Designing a minibinder against very short patch repair endonuclease

The target is very short patch repair endonuclease, a bacterial enzyme that nicks DNA at T:G mismatches. The site lies toward its N-terminal end, across helices and loops where many basic side chains surround exposed hydrophobic ones. All structures and outcomes here come from computation, so they are predictions of binding and have not been measured.

The target sequence is: MADIFSKEKRHEIMSRIRNKDTKIEIKVRNWLFHHGIRYRKNYEKVTGKPDIVITKYKIAIFVHGCFWHAHENCKLCRFPKTQVEFWKEKLERNKERDIRIIQDLTKDGWNVFVLWECQVENNFDETMNSLLENILKIKAEHEKT

The starting binder, with 79 residues and three helices, is: QELTEEEKEERALNQMASEIIETIEFVENDLKTVSLAIESLEDILEDLEELSKNPTARMLIEFTEEIIEELEKIKKKLQ

Backbone model:
């Protein structure tokens, strides 16, 4: 899309943006946008700060890097050869936190989905179509009359 | 380390600013994406209005309203 807005105004707003999103996060959000899913980005109001939230249907979506979140049996998850005990402990703490966050959200009635980096990069269409099917099912159940 | 309520508010506003910019970047020169962007920006505007005492939120509200006005003009040209 051609830039339809003043560069001056856009610059002012961009100066407030501190965090860079990963390419896989942007790819997922772009896909959802183009498929008509209305969501909120990086929703700090929800436990665990999900990357994507659909508040009306209590859907929380996490986009997980396979290394950082210790994706089991994943070829992208290469364990460092140096400072092994440090990384082992750090990744185990991340894993435990992720489990606790999902449990807490589920107790509060949230539908939680995790999209792994390897799935987004290597099986994108299948991953996103499966997610969409689940979103639409939840939406239909919520809107029963 | 727990964030203060003021720090939580600033993070939320920065994330909303990021979402506004990203939504604009997703727009293509077609009726579908222009319409979707207007709807998405209206959702963000509702959340911004809850924080309207914050000067940053007021700035973002004004900016978002201007974007919606421009997108509405584009939408009419595409119809």
């Amino acid at each position: 899309m051609a830039d339809i807005f003043s560069k001056e105004k856009r610059h002012e707003i961009m100066s407030r943006i501190r965090n860079k999103d990963t390419k896989i996060e942007i790819k997922v959000r772009n896909w959802l946008f183009h498929h008509g899913i209305r969501y909120r980005k990086n929703y700090e109001k929800v436990t665990g700060k999900p990357d994507i939230v659909i508040t009306k249907y209590k859907i929380a979506i996490f986009v997980h890097g396979c290394f950082w979140h210790a994706h089991e049996n994943c070829k992208l998850c290469r364990f460092p050869k140096t400072q092994v005990e440090f990384w082992k402990e750090k990744l185990e703490r991340n894993k435990e936190r992720d489990i606790r966050i999902i449990q807490d959200l589920t107790k509060d009635g949230w539908n939680v989905f995790v999209l792994w980096e390897c799935q987004v990069e290597n099986n994108f269409d299948e991953t996103m179509n499966s997610l969409l099917e689940n979103i639409l099912k939840i939406k239909a159940e919520h809107e029963k009359t | 380390q727990e964030l203060t309520e003021e720090e939580k508010e600033e993070r939320a506003l920065n994330q909303m600013a990021s979402e506004i910019i990203e939504t604009i970047e997703f727009v293509e020169n077609d009726l579908k994406t222009v319409s979707l962007a207007i709807e998405s920006l209206e959702d963000i505007l509702e959340d911004l209005e809850e924080l309207s005492k914050n000067p940053t939120a007021r700035m973002l509200i004004e900016f978002t309203e201007e974007i919606i006005e421009e997108l509405e003009k584009i939408k009419k040209k595409l119809q």

Each variant is made from the best design so far, called the parent sequence, and is compared with it.

What happens if we change binder Met59 to Tyr and Phe63 to Ile? Both sit in the third helix and touch target Ile13, with Met59 also against Arg16 and Phe63 against Lys9. The pair is predicted to weaken binding, and the parent sequence stays. The variant has no reliable pose from which to read contacts. A stiff ring replacing a flexible chain, or a branched side chain replacing a broad ring, could each spoil the fit around Ile13.

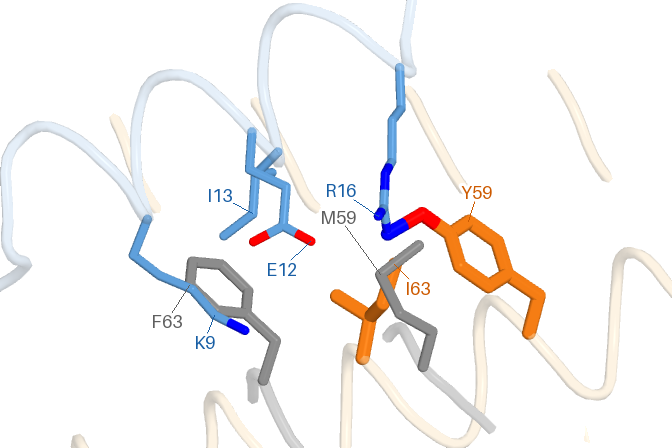
Binder Met59 to Tyr and Phe63 to Ile beside target Lys9, Glu12, Ile13 and Arg16, with old side chains gray, new ones orange and target residues blue. Throughout, dashed lines are the polar contacts of just the one model drawn; the text follows the consensus of the predictions, so the two can differ.

How about binder Phe26 to Arg, together with Ile74 to Val? Phe26, in the first helix, lies against target Ile26, Arg29, Asn30 and Phe33, while Ile74, in the third, touches Met1 and Ile4. Predicted binding weakens, so neither edit is kept. The model cannot place this variant with confidence. Arginine would bring positive charge into a partly hydrophobic patch beside Arg29, which seems unfavorable, though the shorter valine may contribute too.

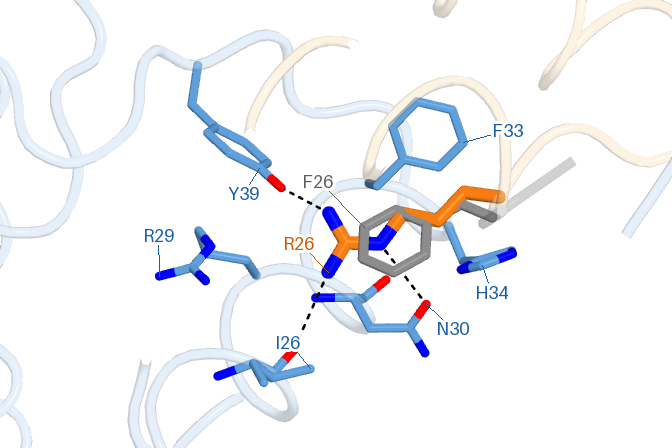
Binder Phe26 to Arg among target Ile26, Arg29, Asn30, Phe33, His34 and Tyr39.

What follows from binder Val27 to Pro and Leu36 to Val? Val27, in the loop after the first helix, touches target Met1, and Leu36, in the second helix, rests on Phe33 and Gly36. This variant is expected to bind more weakly and is dropped. Its position on the target is uncertain. Proline may constrain the loop awkwardly, and valine has less reach than leucine and suits a helix less well.

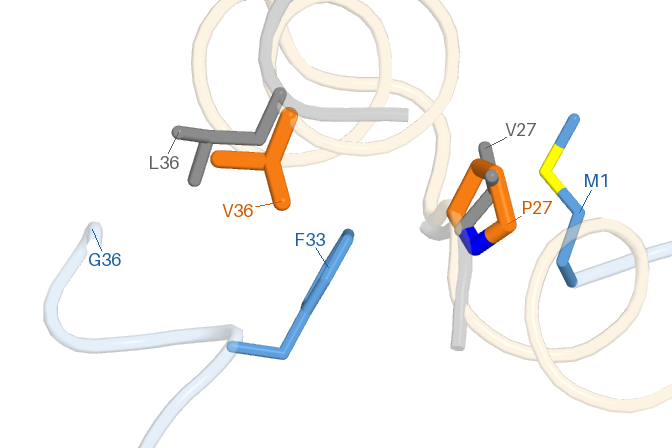
Binder Val27 to Pro and Leu36 to Val near target Met1, Phe33 and Gly36, with the variant laid onto the earlier design's pose.

Suppose we change binder Asn14 to Phe and Phe63 to Val? Asn14, in the first helix, only grazes target Arg16, Ile17 and Arg18, whereas Phe63 covers Lys9 and Ile13. The edits are predicted to weaken binding, leaving the parent sequence unchanged. No dependable complex emerges. Both variants that trade Phe63 for a smaller branched side chain lose ground, suggesting that the ring matters, although each carries another edit.

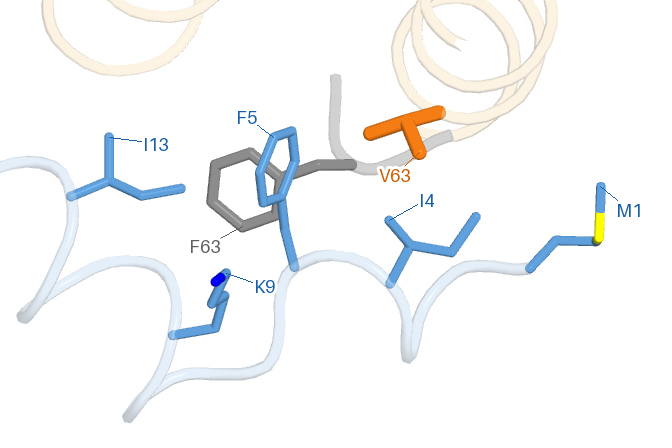
Binder Phe63 to Val with target Met1, Ile4, Phe5, Lys9 and Ile13.

What do binder Ala17 to Gly and Ser18 to Glu do in the first helix? Ala17 brushes target Ile13 and Ile17, and Ser18 sits against Ile17 while hydrogen bonding to Lys41. Weaker binding is predicted, and the edits are set aside. The model settles on no clear arrangement. Glycine tends to loosen a helix, and glutamate may be too long for the serine's space, even with a lysine nearby.

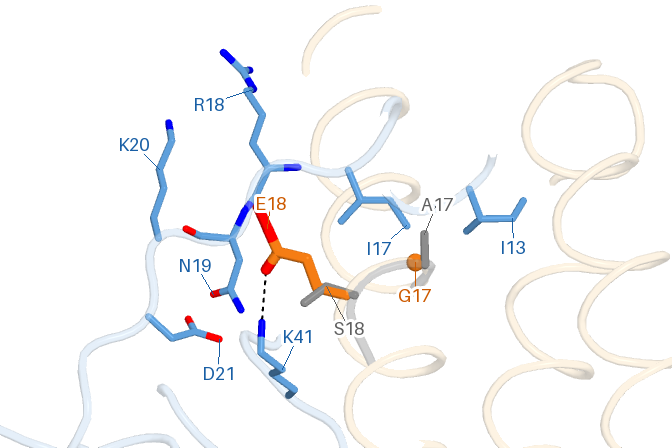
Binder Ala17 to Gly and Ser18 to Glu near target Ile13, Ile17, Asp21 and Lys41.

Where do binder Ile21 to Met and Ile67 to Thr take us? Ile21, in the first helix, meets target Ile13, Met14 and Ile17, and Ile67, in the third, leans on Phe5. Together they are predicted to strengthen binding greatly, and this variant becomes the parent sequence. Met21 keeps the old partners and also reaches Arg10, while Thr67 still touches Phe5. Elsewhere, the backbone of binder Phe26 gains a hydrogen bond to target His34, and binder Lys32 and Leu36 pick up His35 and Ile37, respectively. Binder Arg11 and Gln15 lose their links to target Glu44. Flexible methionine may let the helix settle more closely, but the credit belongs to the pair.

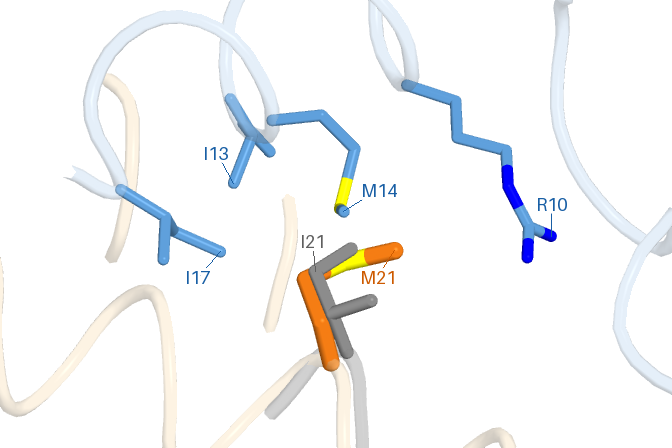
Binder Ile21 to Met against target Arg10, Ile13, Met14 and Ile17.

What comes of binder Glu22 to Gln and Glu70 to Arg? Glu22, in the first helix, forms salt bridges with target Arg29 and Lys41, though it also lies near the like charge of Asp21. Glu70, in the third helix, barely reaches Ile4. The variant is predicted to weaken binding sharply and is discarded. Gln22 hydrogen bonds to Asp21 and still touches Lys41, but its salt bridges are gone, as is one between binder Glu10 and target Arg16. Arg70 lies against Ile4 and Phe5 and hydrogen bonds to the Ile4 backbone. These gains probably cannot repay the loss of negative charge facing so basic a surface.

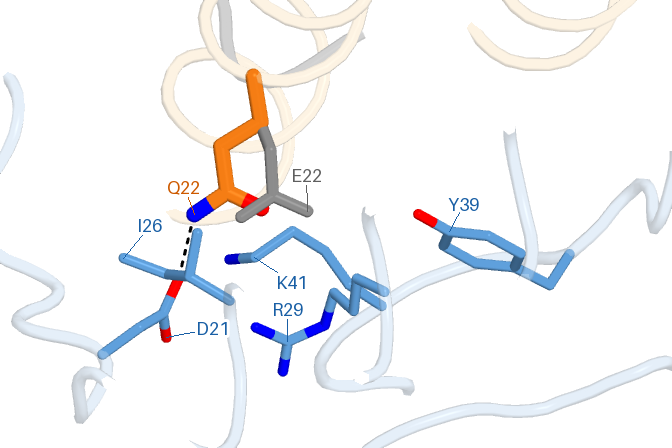
Binder Glu22 to Gln among target Asp21, Ile26, Arg29, Tyr39 and Lys41.

And if binder Ser18 goes to Met and Thr56 to Tyr? Ser18 touches target Ile17 and hydrogen bonds to Lys41, while Thr56, in the third helix, touches and hydrogen bonds to Arg16. Predicted binding falls steeply, so the parent sequence stands. Both hydrogen bonds disappear and the binder shifts. Met18 meets target Ile17 and Phe67, Tyr56 stays against Arg16, and binder Arg11 reaches target Leu76 and Glu117. Binder Glu19 loses its salt bridge to target Arg40 and its hydrogen bond to the Lys41 backbone. As with glutamate earlier, a long side chain at position 18 may crowd the interface, though the tyrosine could share the blame.

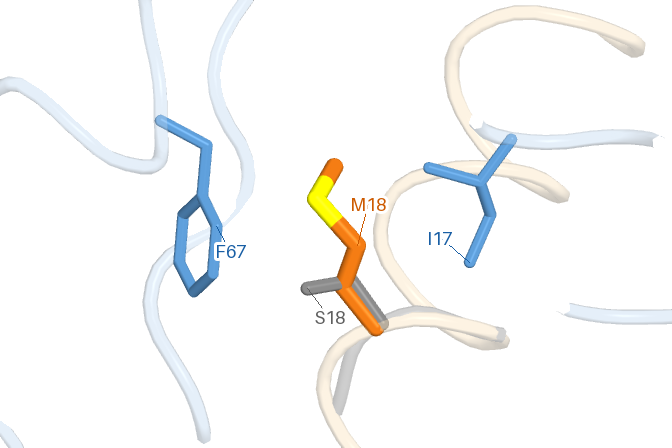
Binder Ser18 to Met with target Ile17 and Phe67, the old binder laid onto the new pose.

What does the single edit of binder Ala37 to Asn do? This alanine in the second helix makes only glancing contact with target Phe33. The edit is predicted to weaken binding severely and is not retained. The resulting pose is too uncertain to interpret. Asparagine is larger, more polar and less comfortable in a helix, so it plausibly disturbs a tight spot beside the ring. A residue can matter while touching very little.

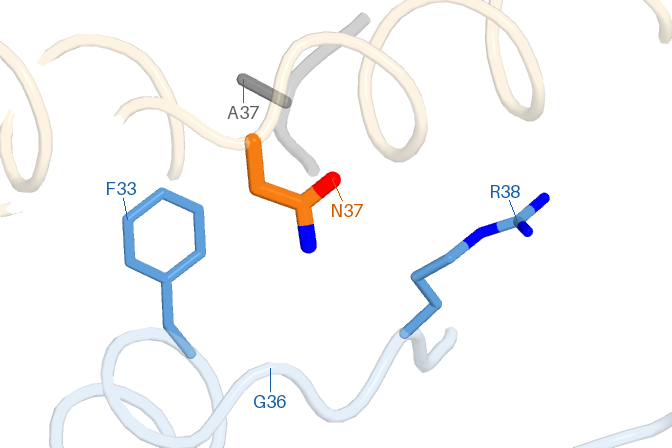
Binder Ala37 to Asn near target Phe33, Gly36 and Arg38.

How does the binder fare with Met21 to Phe and Ile44 to Lys? Met21 lies along target Arg10, Ile13, Met14 and Ile17, and Ile44, in the second helix, just brushes Arg40. Much weaker binding is predicted, and the parent sequence is kept. The model offers no trustworthy placement. A rigid ring may not fit where isoleucine and methionine do, and lysine would set a positive charge near Arg40.

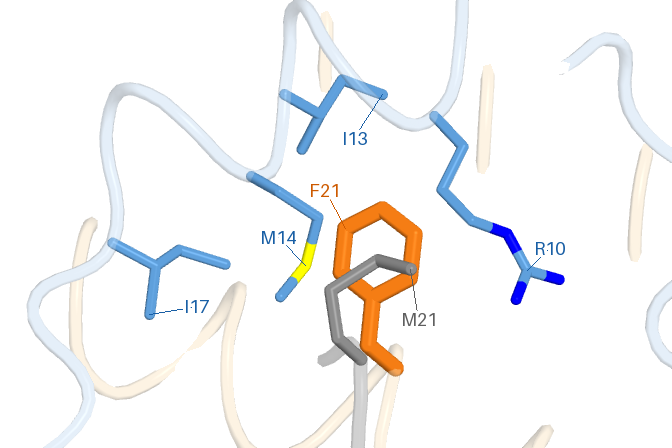
Binder Met21 to Phe beside target Arg10, Ile13, Met14 and Ile17.

What about binder Thr23 to Ile alone? The threonine, in the first helix, sits at the fringe of target Phe33. This edit is predicted to strengthen binding and joins the parent sequence. Ile23 touches Phe33 just as lightly, so the contacts do not explain the gain. Replacing a hydroxyl with hydrocarbon may suit the aromatic neighborhood or steady the binder's own helix.

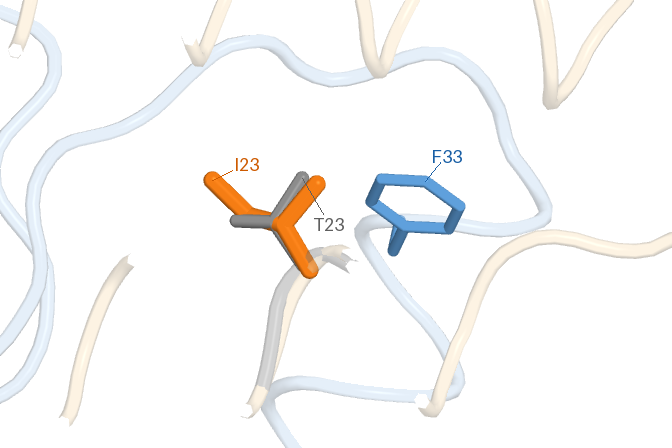
Binder Thr23 to Ile beside target Phe33.

What is the effect of binder Leu60 to Ala? In the parent sequence, this leucine of the third helix presses on target Ile13. The edit is predicted to weaken binding, so leucine stays. Alanine scarcely reaches Ile13, and binder Phe63 also loses its contact with target Lys9. The shorter side chain probably leaves a gap that loosens the neighboring packing.

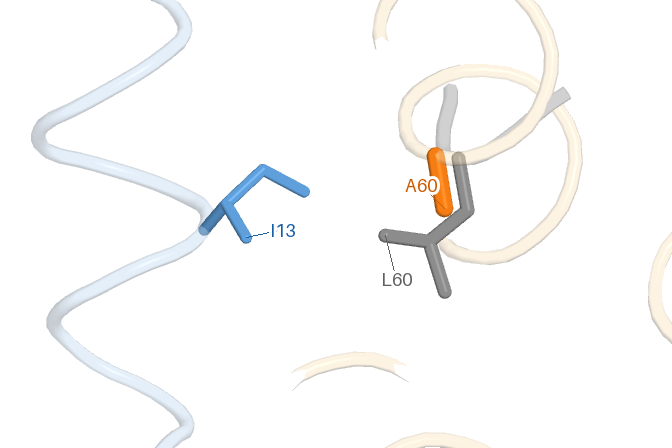
Binder Leu60 to Ala beside target Ile13.

What should we expect from binder Gln15 to Asp with Ile44 to Val? Gln15, in the first helix, now only skims target Asn19, Asn42, Glu44 and Lys49, and Ile44 skims Arg40. Stronger binding is predicted, and both edits are carried forward. Asp15 forms a salt bridge with Lys49, despite lying near target Glu44, and binder Asp47 gains a hydrogen bond to target Tyr43. Val44 remains at the edge of Arg40. The new charge pair is a plausible cause, but neither edit is tested alone.

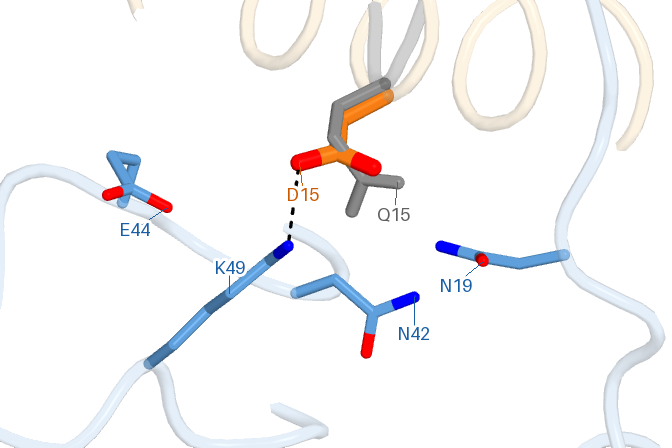
Binder Gln15 to Asp among target Asn19, Asn42, Glu44 and Lys49.

Now what of binder Glu39 to Ala? This glutamate in the second helix lies against target Arg38 and forms a salt bridge with it. Predicted binding is essentially unchanged, and the parent sequence keeps Glu39. Alanine still touches Arg38, but the bridge is lost, along with one between binder Arg11 and target Glu44. The Glu39 bridge may be dispensable because binder Asp43 also pairs with Arg38.

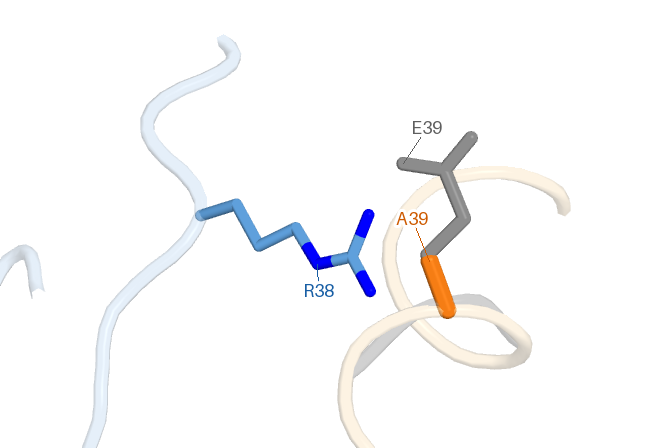
Binder Glu39 to Ala beside target Arg38.

What happens with binder Glu70 to Pro? In the current parent sequence, Glu70 rests on target Phe5 from within the third helix. The edit is predicted to weaken binding greatly and is left behind. Pro70 still touches Phe5, while binder Leu36 loses contact with target Ile37. Proline lacks the backbone hydrogen a helix needs, so distortion is a likely cause. Like the earlier arginine, it also removes a negative charge.

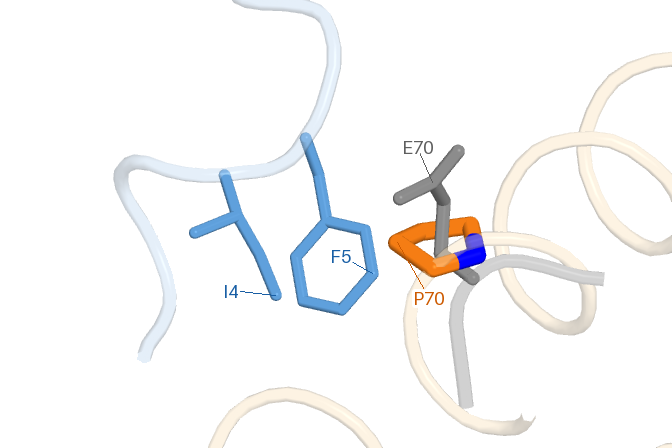
Binder Glu70 to Pro near target Ile4 and Phe5.

How do binder Phe26 to Thr and Glu66 to Asp play out? Phe26 contacts target Ile26, Arg29, Asn30 and Phe33, and its backbone hydrogen bonds to His34. Glu66, in the third helix, forms a salt bridge with Lys9. A large loss of binding is predicted, and the parent sequence holds. No pose can be assigned confidently. Threonine, like arginine before it, probably cannot replace the ring's hydrophobic surface, though the shorter aspartate may also fall short of Lys9.

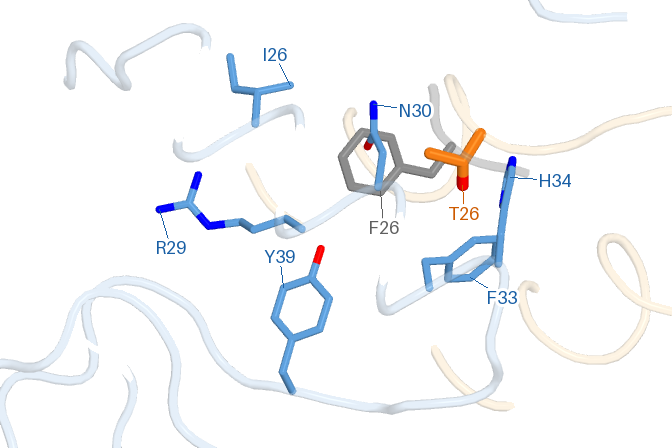
Binder Phe26 to Thr among target Ile26, Arg29, Asn30, Phe33, His34 and Tyr39.

The best design overall carries Gln15 to Asp, Ile21 to Met, Thr23 to Ile, Ile44 to Val and Ile67 to Thr. It is predicted to bind far more strongly than the starting binder, with a confidently modelled interface.

Its sequence is: QELTEEEKEERALNDMASEIMEIIEFVENDLKTVSLAIESLEDVLEDLEELSKNPTARMLIEFTEETIEELEKIKKKLQ

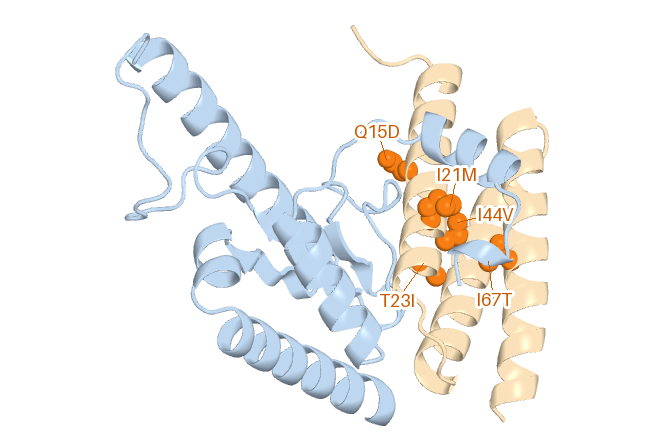
The whole final complex, with the target pale blue, the binder pale orange and side chains that differ from the start as orange spheres.

What, then, does this target want? The predictions favor hydrophobic cover around target Ile13, from a flexible binder Met21, a full-length Leu60 and an aromatic Phe63, with Thr67 against target Phe5. Around target Phe33, they favor binder Phe26, Leu36, a hydrophobic Ile23 and a small Ala37. Binder position 18 appears to suit a small side chain that can hydrogen bond to target Lys41.

Around these patches, the predicted interface pairs acids with the target's bases: binder Asp15 with Lys49, Glu19 and Asp47 with Arg40, Glu22 with Arg29 and Lys41, Asp43 with Arg38, and Glu66 with Lys9. Binder Glu39 appears optional.

The clearest things to avoid, each tested alone, are asparagine at binder position 37, alanine at 60 and proline at 70. Paired edits also caution, less firmly, against losing the rings at 26 and 63, adding bulk at 18 or a ring at 21, neutralizing Glu22, and pointing new positive charges at this basic site.